# Nanobody variants against a clostridial DUF3168 protein

An isoleucine, flanked by a glutamate and an asparagine, offered a hydrophobic handle in a largely polar loop of the target, a DUF3168 domain-containing protein from Clostridium. Nearby strands and loops completed the site.

Target sequence: MIPFLIELTKEFKKVCKESYLEINTSEKVIYPYLTFSYSSEILENKREGFYIEVDIFDSCGADTLKLEQLTEDIRQHFLKSSILTEKVLLQFKVGSRRMIPTTNKHIKRRWLQLYCKVDWRE

Starting nanobody sequence: QLQLVESGGGLVQAGGSLRLSCTASGSTYHMGWFRQGPGKEREFVAVINWSSGRTYYVDSVKGRFTISRDNAKNTLYLQMNSLKSEDTAVYYCAATGNRFIKNVDYWGKGTRVTVSS

A model of the two together, with the target as the first chain:
Amino acid sequence: MIPFLIELTKEFKKVCKESYLEINTSEKVIYPYLTFSYSSEILENKREGFYIEVDIFDSCGADTLKLEQLTEDIRQHFLKSSILTEKVLLQFKVGSRRMIPTTNKHIKRRWLQLYCKVDWRE
Amino acid sequence: QLQLVESGGGLVQAGGSLRLSCTASGSTYHMGWFRQGPGKEREFVAVINWSSGRTYYVDSVKGRFTISRDNAKNTLYLQMNSLKSEDTAVYYCAATGNRFIKNVDYWGKGTRVTVSS
């Protein structure tokens, strides 16, 4: 579990400096930021898969072009991506993306689903 | 306007236990605990995800601290066991007030925990 979260966090930070597990915990919120969460399932032969939900937030009002570009950059970063370390092999796939209203006209939110198959090497 | 009120801080000997509480005046969706030690920046301690009930801890408290919540009372708890002097800090409750935005919007005033050796 810990090696998976370490590598996942590193990958998100390569495309969005303000990346957080579950909730943005910074004292001062810097936009854009993303949060991610995961849920696991047991695959055949006791391998693990993780559904990863990514929320990307930007303070951009009606002009969402930069937010759309960032969301696409994140999607491209994970498209058919894999990571091999001494402890894990991670293989990513990209799922759906969508717009989610926030009830705040100045803060826009995009949602992106990833899937990660994890093969433990130890 | 959402208000967060912490309680339960105090002086305790190393190895002892304390339970912190934080009561919210309205609806919350994610809640957590942060702390600030003498001369240090505020740091993350624990957070609880509302829908999954999943908890996340900083490594230094994992296995010693337990975050929990009572939805009926709108109250967040932090059970702190096996306290160490490095746990000395002002502990702050934090919450998101919007179900659709995932940054901390509200901070409590803090409750002081002092661990003496």

All structures and outcomes came from computing and comparing models, not from measurement. Numbering is sequential along each chain and follows no antibody scheme. Each mutant was made from, and compared with, the best design so far, called the baseline.

## H30Y

In terms of binding, H30Y was predicted to make the nanobody superior to the start. Its His30 had rested against target Ile23. The longer tyrosine kept that contact and reached target Glu22, packing against it and forming a hydrogen bond, which apparently outweighed the loss of binder Asn49's bond to the same glutamate. This mutant became the baseline.

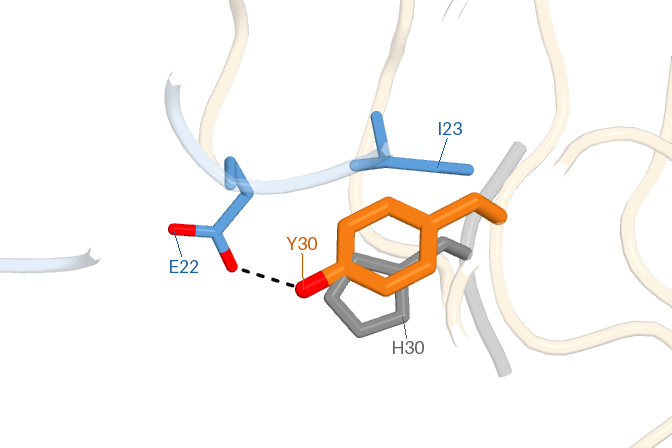
H30Y beside target Glu22 and Ile23, with the old side chain gray, the new one orange and target residues blue. Only one of the repeated predictions is pictured each time, with dashes for its possible hydrogen bonds; the discussion ignores those that don't recur across predictions.

## R54S+I101S

The predicted effect of R54S+I101S on affinity was severely detrimental. Binder Arg54 had only grazed target Tyr38, and binder Ile101 target Tyr33 and Phe57, yet the double serine mutant could not be placed reliably. Such light contacts did not explain the loss.

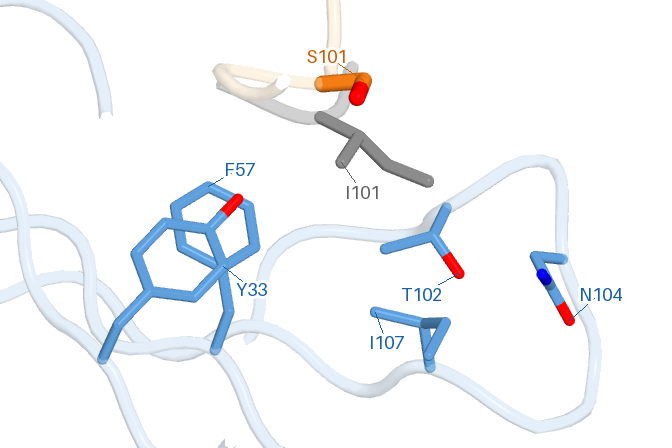
I101S among target Tyr33, Phe57, Thr102 and Ile107.

## F100Y+V104F

As far as modelled binding went, F100Y+V104F was beneficial. Binder Tyr100 preserved the phenylalanine's packing against target Thr102 and Thr103 and its backbone hydrogen bond to target Arg109. Binder Phe104 lay against target Ile23, which valine had scarcely reached. Elsewhere, binder Lys102 gained contact with that isoleucine, and binder Asn103 bonded to target Tyr31. Better hydrophobic burial was a plausible cause, although neither change was tested alone. Both were carried forward.

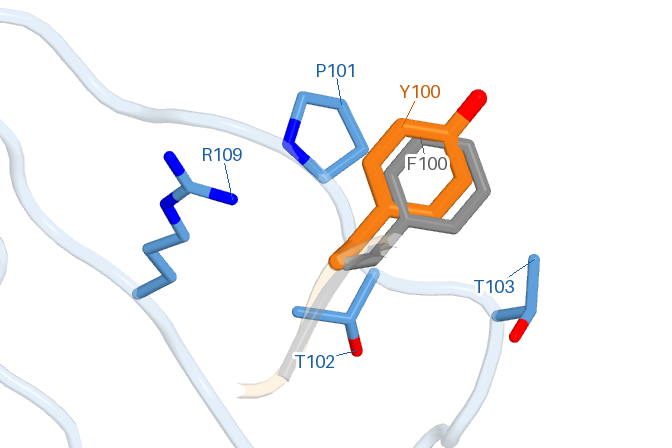
F100Y beside target Pro101, Thr102, Thr103 and Arg109.

## Y100I+N103M

Predicted affinity following Y100I+N103M fell far below the baseline. Binder Asn103 had hydrogen-bonded to target Tyr31 and Tyr33, a role methionine's side chain is poorly equipped for, while isoleucine removed the ring lying against the target's threonines. Either loss might explain why no credible complex emerged.

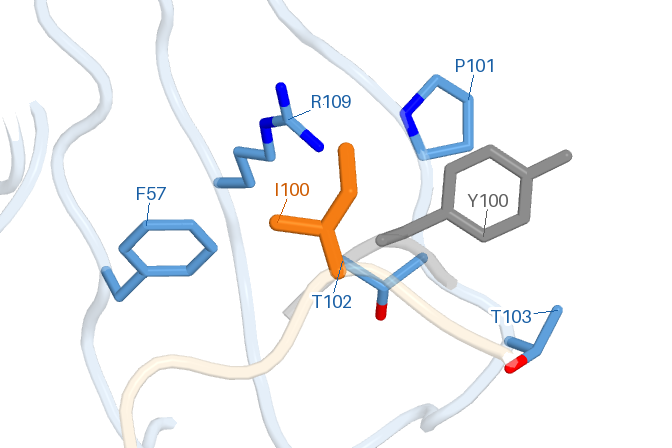
Y100I laid onto the earlier pose, near target Thr102, Thr103 and Arg109.

## Y30R

The computed interface with Y30R was likely much worse than the baseline's. Arginine might seem a natural partner for target Glu22, but the model found no dependable binding arrangement. Charge apparently could not replace a ring that covered both Glu22 and Ile23 of the target.

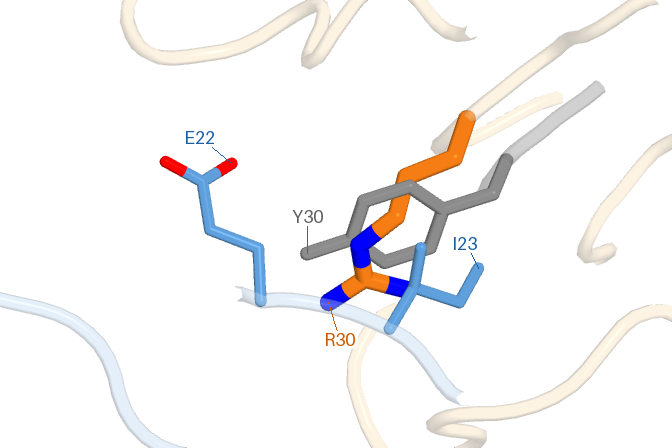
Y30R beside target Glu22 and Ile23.

## I101N+N103L

For binding the target, I101N+N103L was predicted to be far inferior. Binder Asn101 traded isoleucine's packing against target Thr102 and Ile107 for a backbone hydrogen bond to target Tyr33. Binder Leu103 still touched target Val29 and Tyr33 but lost both tyrosine hydrogen bonds, and contacts with target Thr103 disappeared too. Misplacing polar and nonpolar groups probably unsettled the binder's loop.

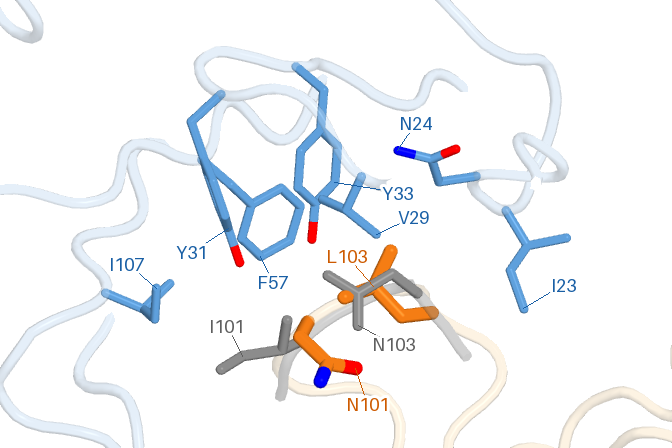
I101N+N103L among target Val29, Tyr31, Tyr33 and Ile107.

## N98S+K102Q

The expected effect of N98S+K102Q on affinity was strongly detrimental. Binder Asn98 had bonded to target Thr103, while binder Lys102 had lain against target Ile23, Thr35 and Phe57, its backbone bonded to target Asn24 and Tyr33. Without a trustworthy mutant structure, the damage could not be apportioned.

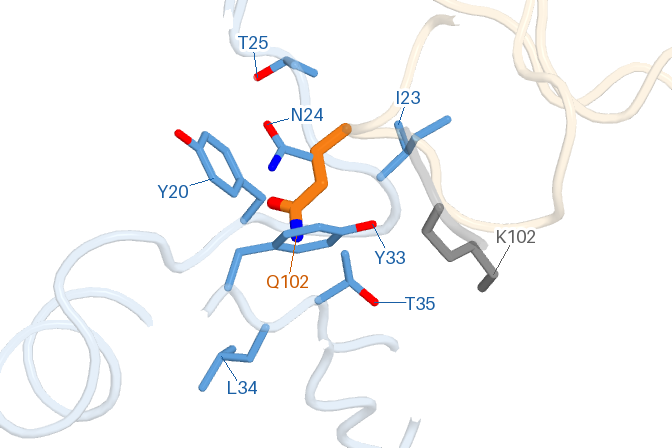
K102Q laid onto the earlier pose, near target Ile23, Asn24, Tyr33 and Thr35.

## W50V+I101G

As far as predicted binding went, W50V+I101G was very harmful. Binder position 50 made no persistent target contact with either side chain. Glycine at binder position 101 gave up the packing against target Thr102 and Ile107, while binder Tyr100 lost its threonine contacts and binder Tyr56 its bond to target Glu22. A looser loop was one possible cause, but an indirect role for the tryptophan remained open.

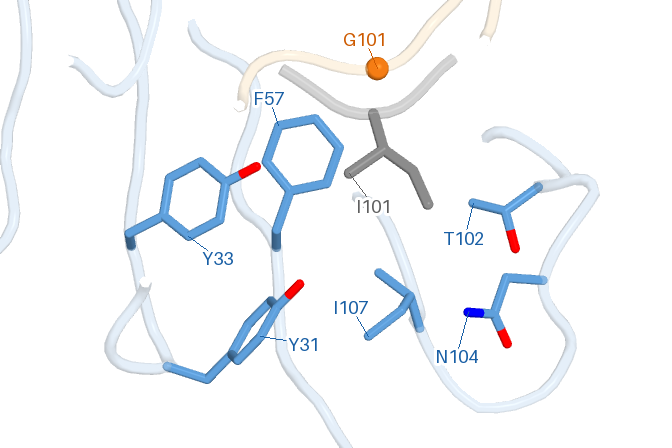
I101G among target Tyr33, Phe57, Thr102 and Ile107.

## I101L+K102F

Modelled affinity decreased sharply following I101L+K102F, and the binder's placement became uncertain. Leucine altered the branching beside target Thr102 and Ile107, and phenylalanine may have been too bulky for the space the flexible lysine had occupied near target Thr35 and Phe57.

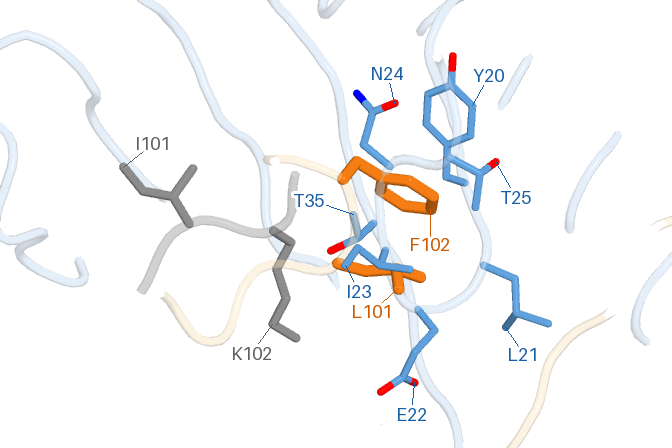
I101L+K102F laid onto the earlier pose, near target Ile23, Asn24 and Thr35.

## I101G+K102Y

The predicted interface with I101G+K102Y was likely far poorer than the baseline's. Again a large ring replaced the binder's lysine as the neighbouring isoleucine was removed, and again no convincing complex formed. Crowding and lost packing could not be told apart.

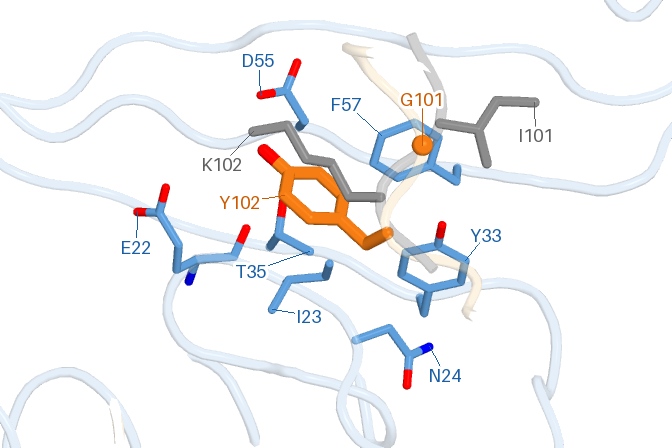
I101G+K102Y laid onto the earlier pose, near target Tyr33, Thr35, Asp55 and Phe57.

## Y100D+N103M

In terms of predicted binding, Y100D+N103M made the nanobody greatly inferior. Binder Asp100 touched target Thr102 and bonded to the backbone of target Thr103, but lacked tyrosine's backbone bond to target Arg109. Binder Met103 retained only the contact with target Val29. The new bonds apparently did not repay the lost ring and amide.

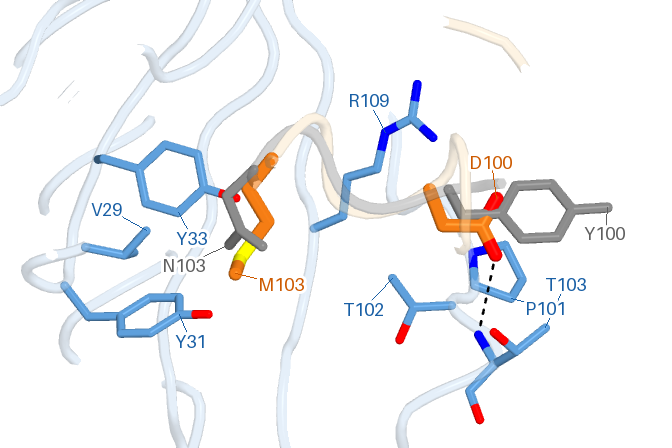
Y100D+N103M among target Val29, Tyr33, Thr102, Thr103 and Arg109.

## Y56K

No effect on affinity was expected from Y56K. Binder Tyr56 had packed against target Leu21 and Glu22 and bonded to the latter, whereas lysine hardly met the target. In apparent compensation, binder Arg54 formed a salt bridge with that glutamate, and binder Phe34 gained contact with target Ser26 and Glu27. The baseline kept its tyrosine.

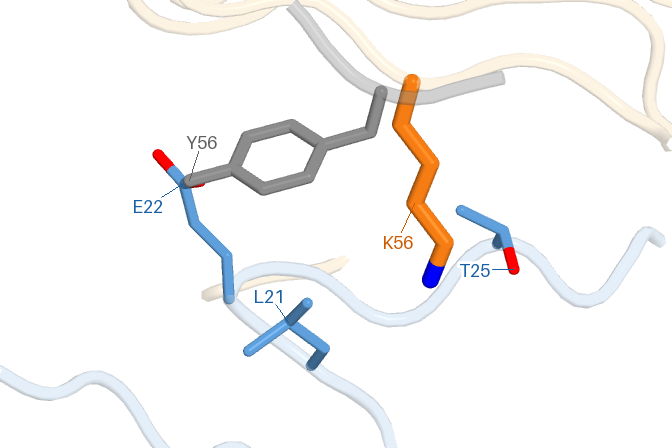
Y56K beside target Leu21, Glu22 and Thr25.

## Y100G+I101G

Where computed binding was concerned, Y100G+I101G was detrimental. The glycines only brushed the target, giving up firm packing against its Thr102, Thr103 and Ile107, which probably accounted for the decline. The contacts did not explain why this cost less than other pairs containing I101G.

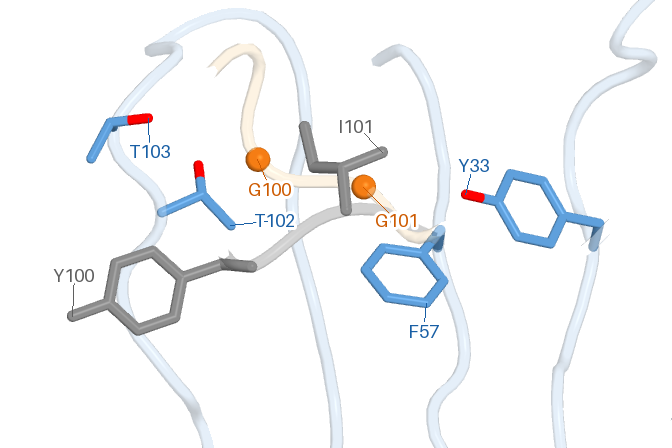
Y100G+I101G near target Tyr33, Phe57, Thr102 and Thr103, with the old binder laid onto the new pose.

## K102H

Predicted affinity was maintained following K102H. Histidine kept the backbone bonds to target Asn24 and Tyr33 and the packing against target Thr35 and Phe57. It lost target Ile23 but touched target Asp55 and hydrogen-bonded to the threonine. A full positive charge therefore seemed unnecessary here, though the baseline retained lysine.

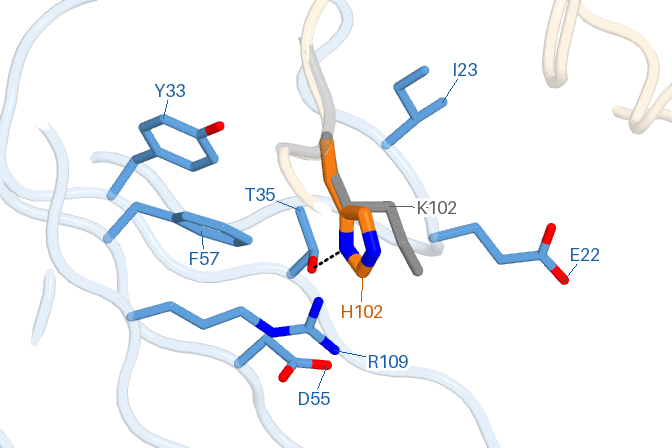
K102H among target Tyr33, Thr35, Asp55 and Phe57.

## N98H+I101V

The modelled interface with N98H+I101V was likely much worse than the baseline's. Binder His98 leaned on target Asn104 instead of bonding to target Thr103. Binder Val101 kept isoleucine's partners and added target Phe57. Suspicion thus fell on the lost hydrogen bond, but neither change was isolated.

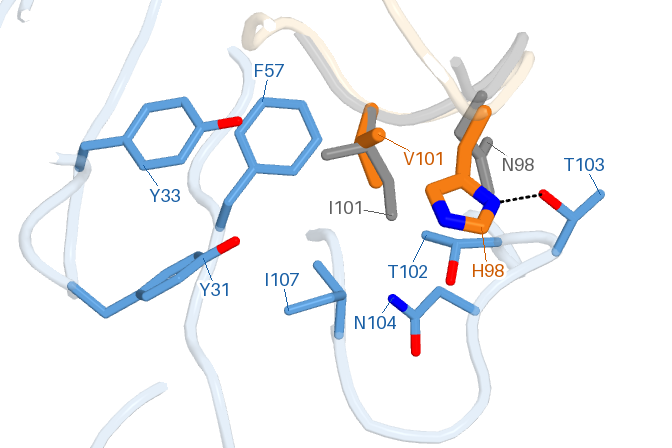
N98H+I101V among target Phe57, Thr102, Thr103, Asn104 and Ile107.

## Y56K+T96L

For binding the target, Y56K+T96L was predicted to be superior to the baseline. Binder Thr96 had only skimmed target Ile23, and the larger, nonpolar leucine settled against it. Binder Lys56 again made little contact, the gains at binder Phe34 and Arg54 recurred, and binder Ile101 left target Thr102 and Ile107. Because Y56K alone had been neutral, leucine probably supplied the benefit. Both changes entered the baseline.

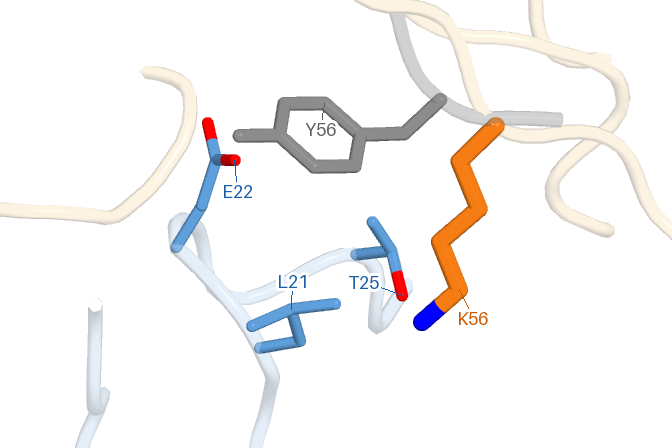
Y56K near target Leu21, Glu22 and Thr25.

## N103S+F104L

The computed effect of N103S+F104L on affinity was heavily detrimental. Binder Ser103 kept a hydrogen bond to target Tyr33 but no longer packed against it or target Val29. Binder Leu104 still met target Ile23, while binder Arg42 lost its salt bridge with target Glu27. The smaller pair presumably filled the site less well.

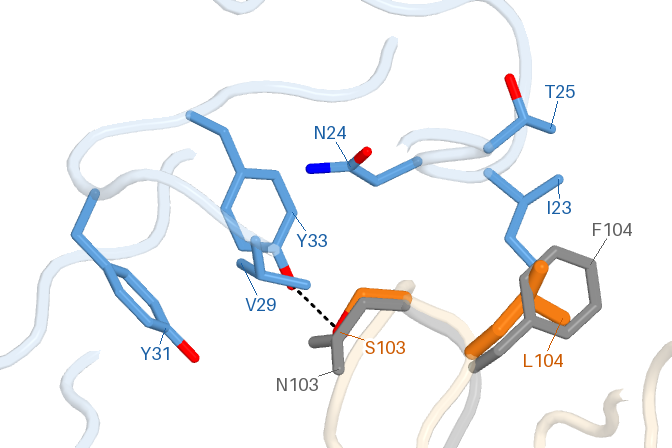
N103S+F104L among target Ile23, Asn24, Val29 and Tyr33.

## R54K

As far as predicted binding went, R54K was neutral. Lysine preserved the salt bridge with target Glu22, suggesting that either positive side chain served. Arginine stayed in the baseline.

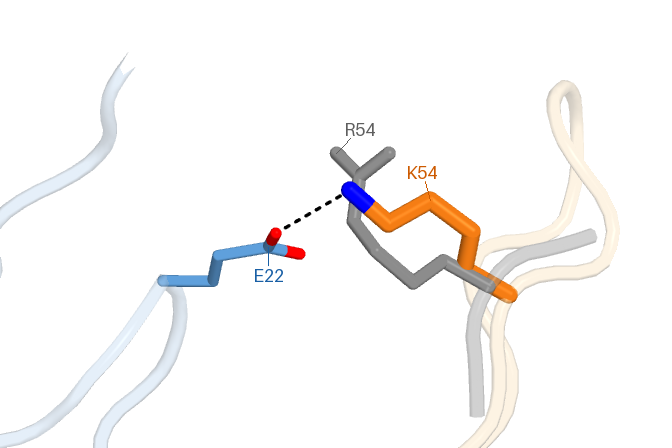
R54K beside target Glu22.

## Y100H+K102S

Expected affinity dropped steeply following Y100H+K102S, and no reliable bound structure was obtained. Both side chains shrank, which may have weakened packing against target Thr102 and Thr103 at one spot and target Thr35 and Phe57 at the other.

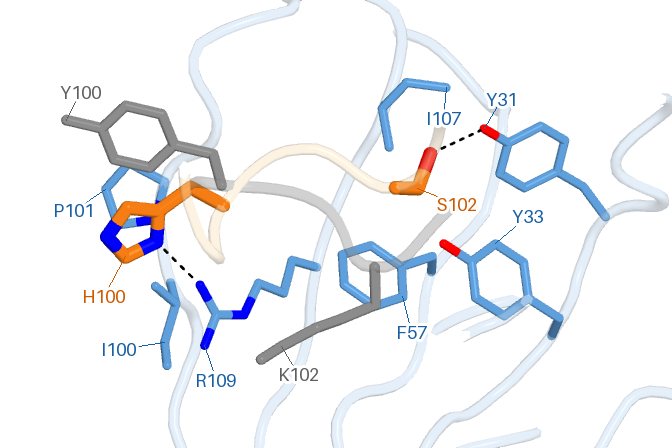
Y100H+K102S among target Tyr33, Phe57, Pro101 and Arg109.

## H30Y+Y56K+T96L+F100Y+V104F

The best design combined these five changes. It ranked far above the start, and its interface was predicted with confidence.

Final sequence: QLQLVESGGGLVQAGGSLRLSCTASGSTYYMGWFRQGPGKEREFVAVINWSSGRTKYVDSVKGRFTISRDNAKNTLYLQMNSLKSEDTAVYYCAALGNRYIKNFDYWGKGTRVTVSS

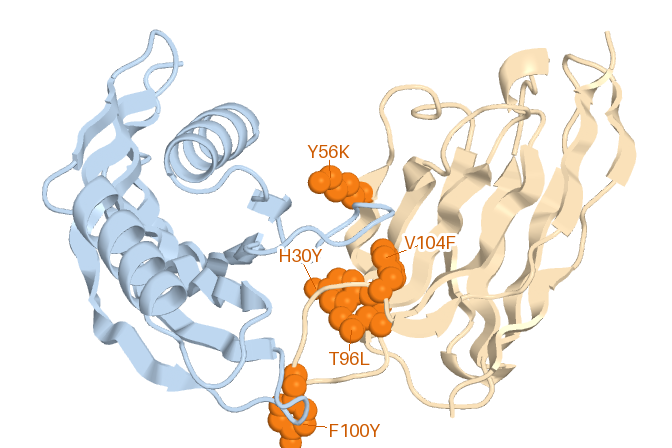
The whole final complex, with the target pale blue, the binder pale orange and side chains that differ from the start as orange spheres.

The predictions favored surrounding target Ile23 with substantial hydrophobic surfaces, supplied by binder Tyr30, Leu96 and Phe104 alongside Val47. The nearby acids suited polar partners: target Glu22 took a hydrogen bond from binder Tyr30 and a salt bridge from arginine or lysine at binder position 54, and target Glu27 paired with binder Arg42. Binder position 56 tolerated tyrosine or lysine.

Binder residues 100 to 103 carried much of the remaining interface. The models preferred a six-membered aromatic ring at 100, isoleucine at 101, lysine or histidine at 102 with its backbone bonds intact, and asparagine at 103 to pack against and bond to target Tyr33. They disfavored arginine at binder position 30 and every paired change that replaced residue 101, 102 or 103, even with a similar side chain. Those pairs left individual contributions uncertain, but together they argued for preserving this loop while improving the packing around target Ile23.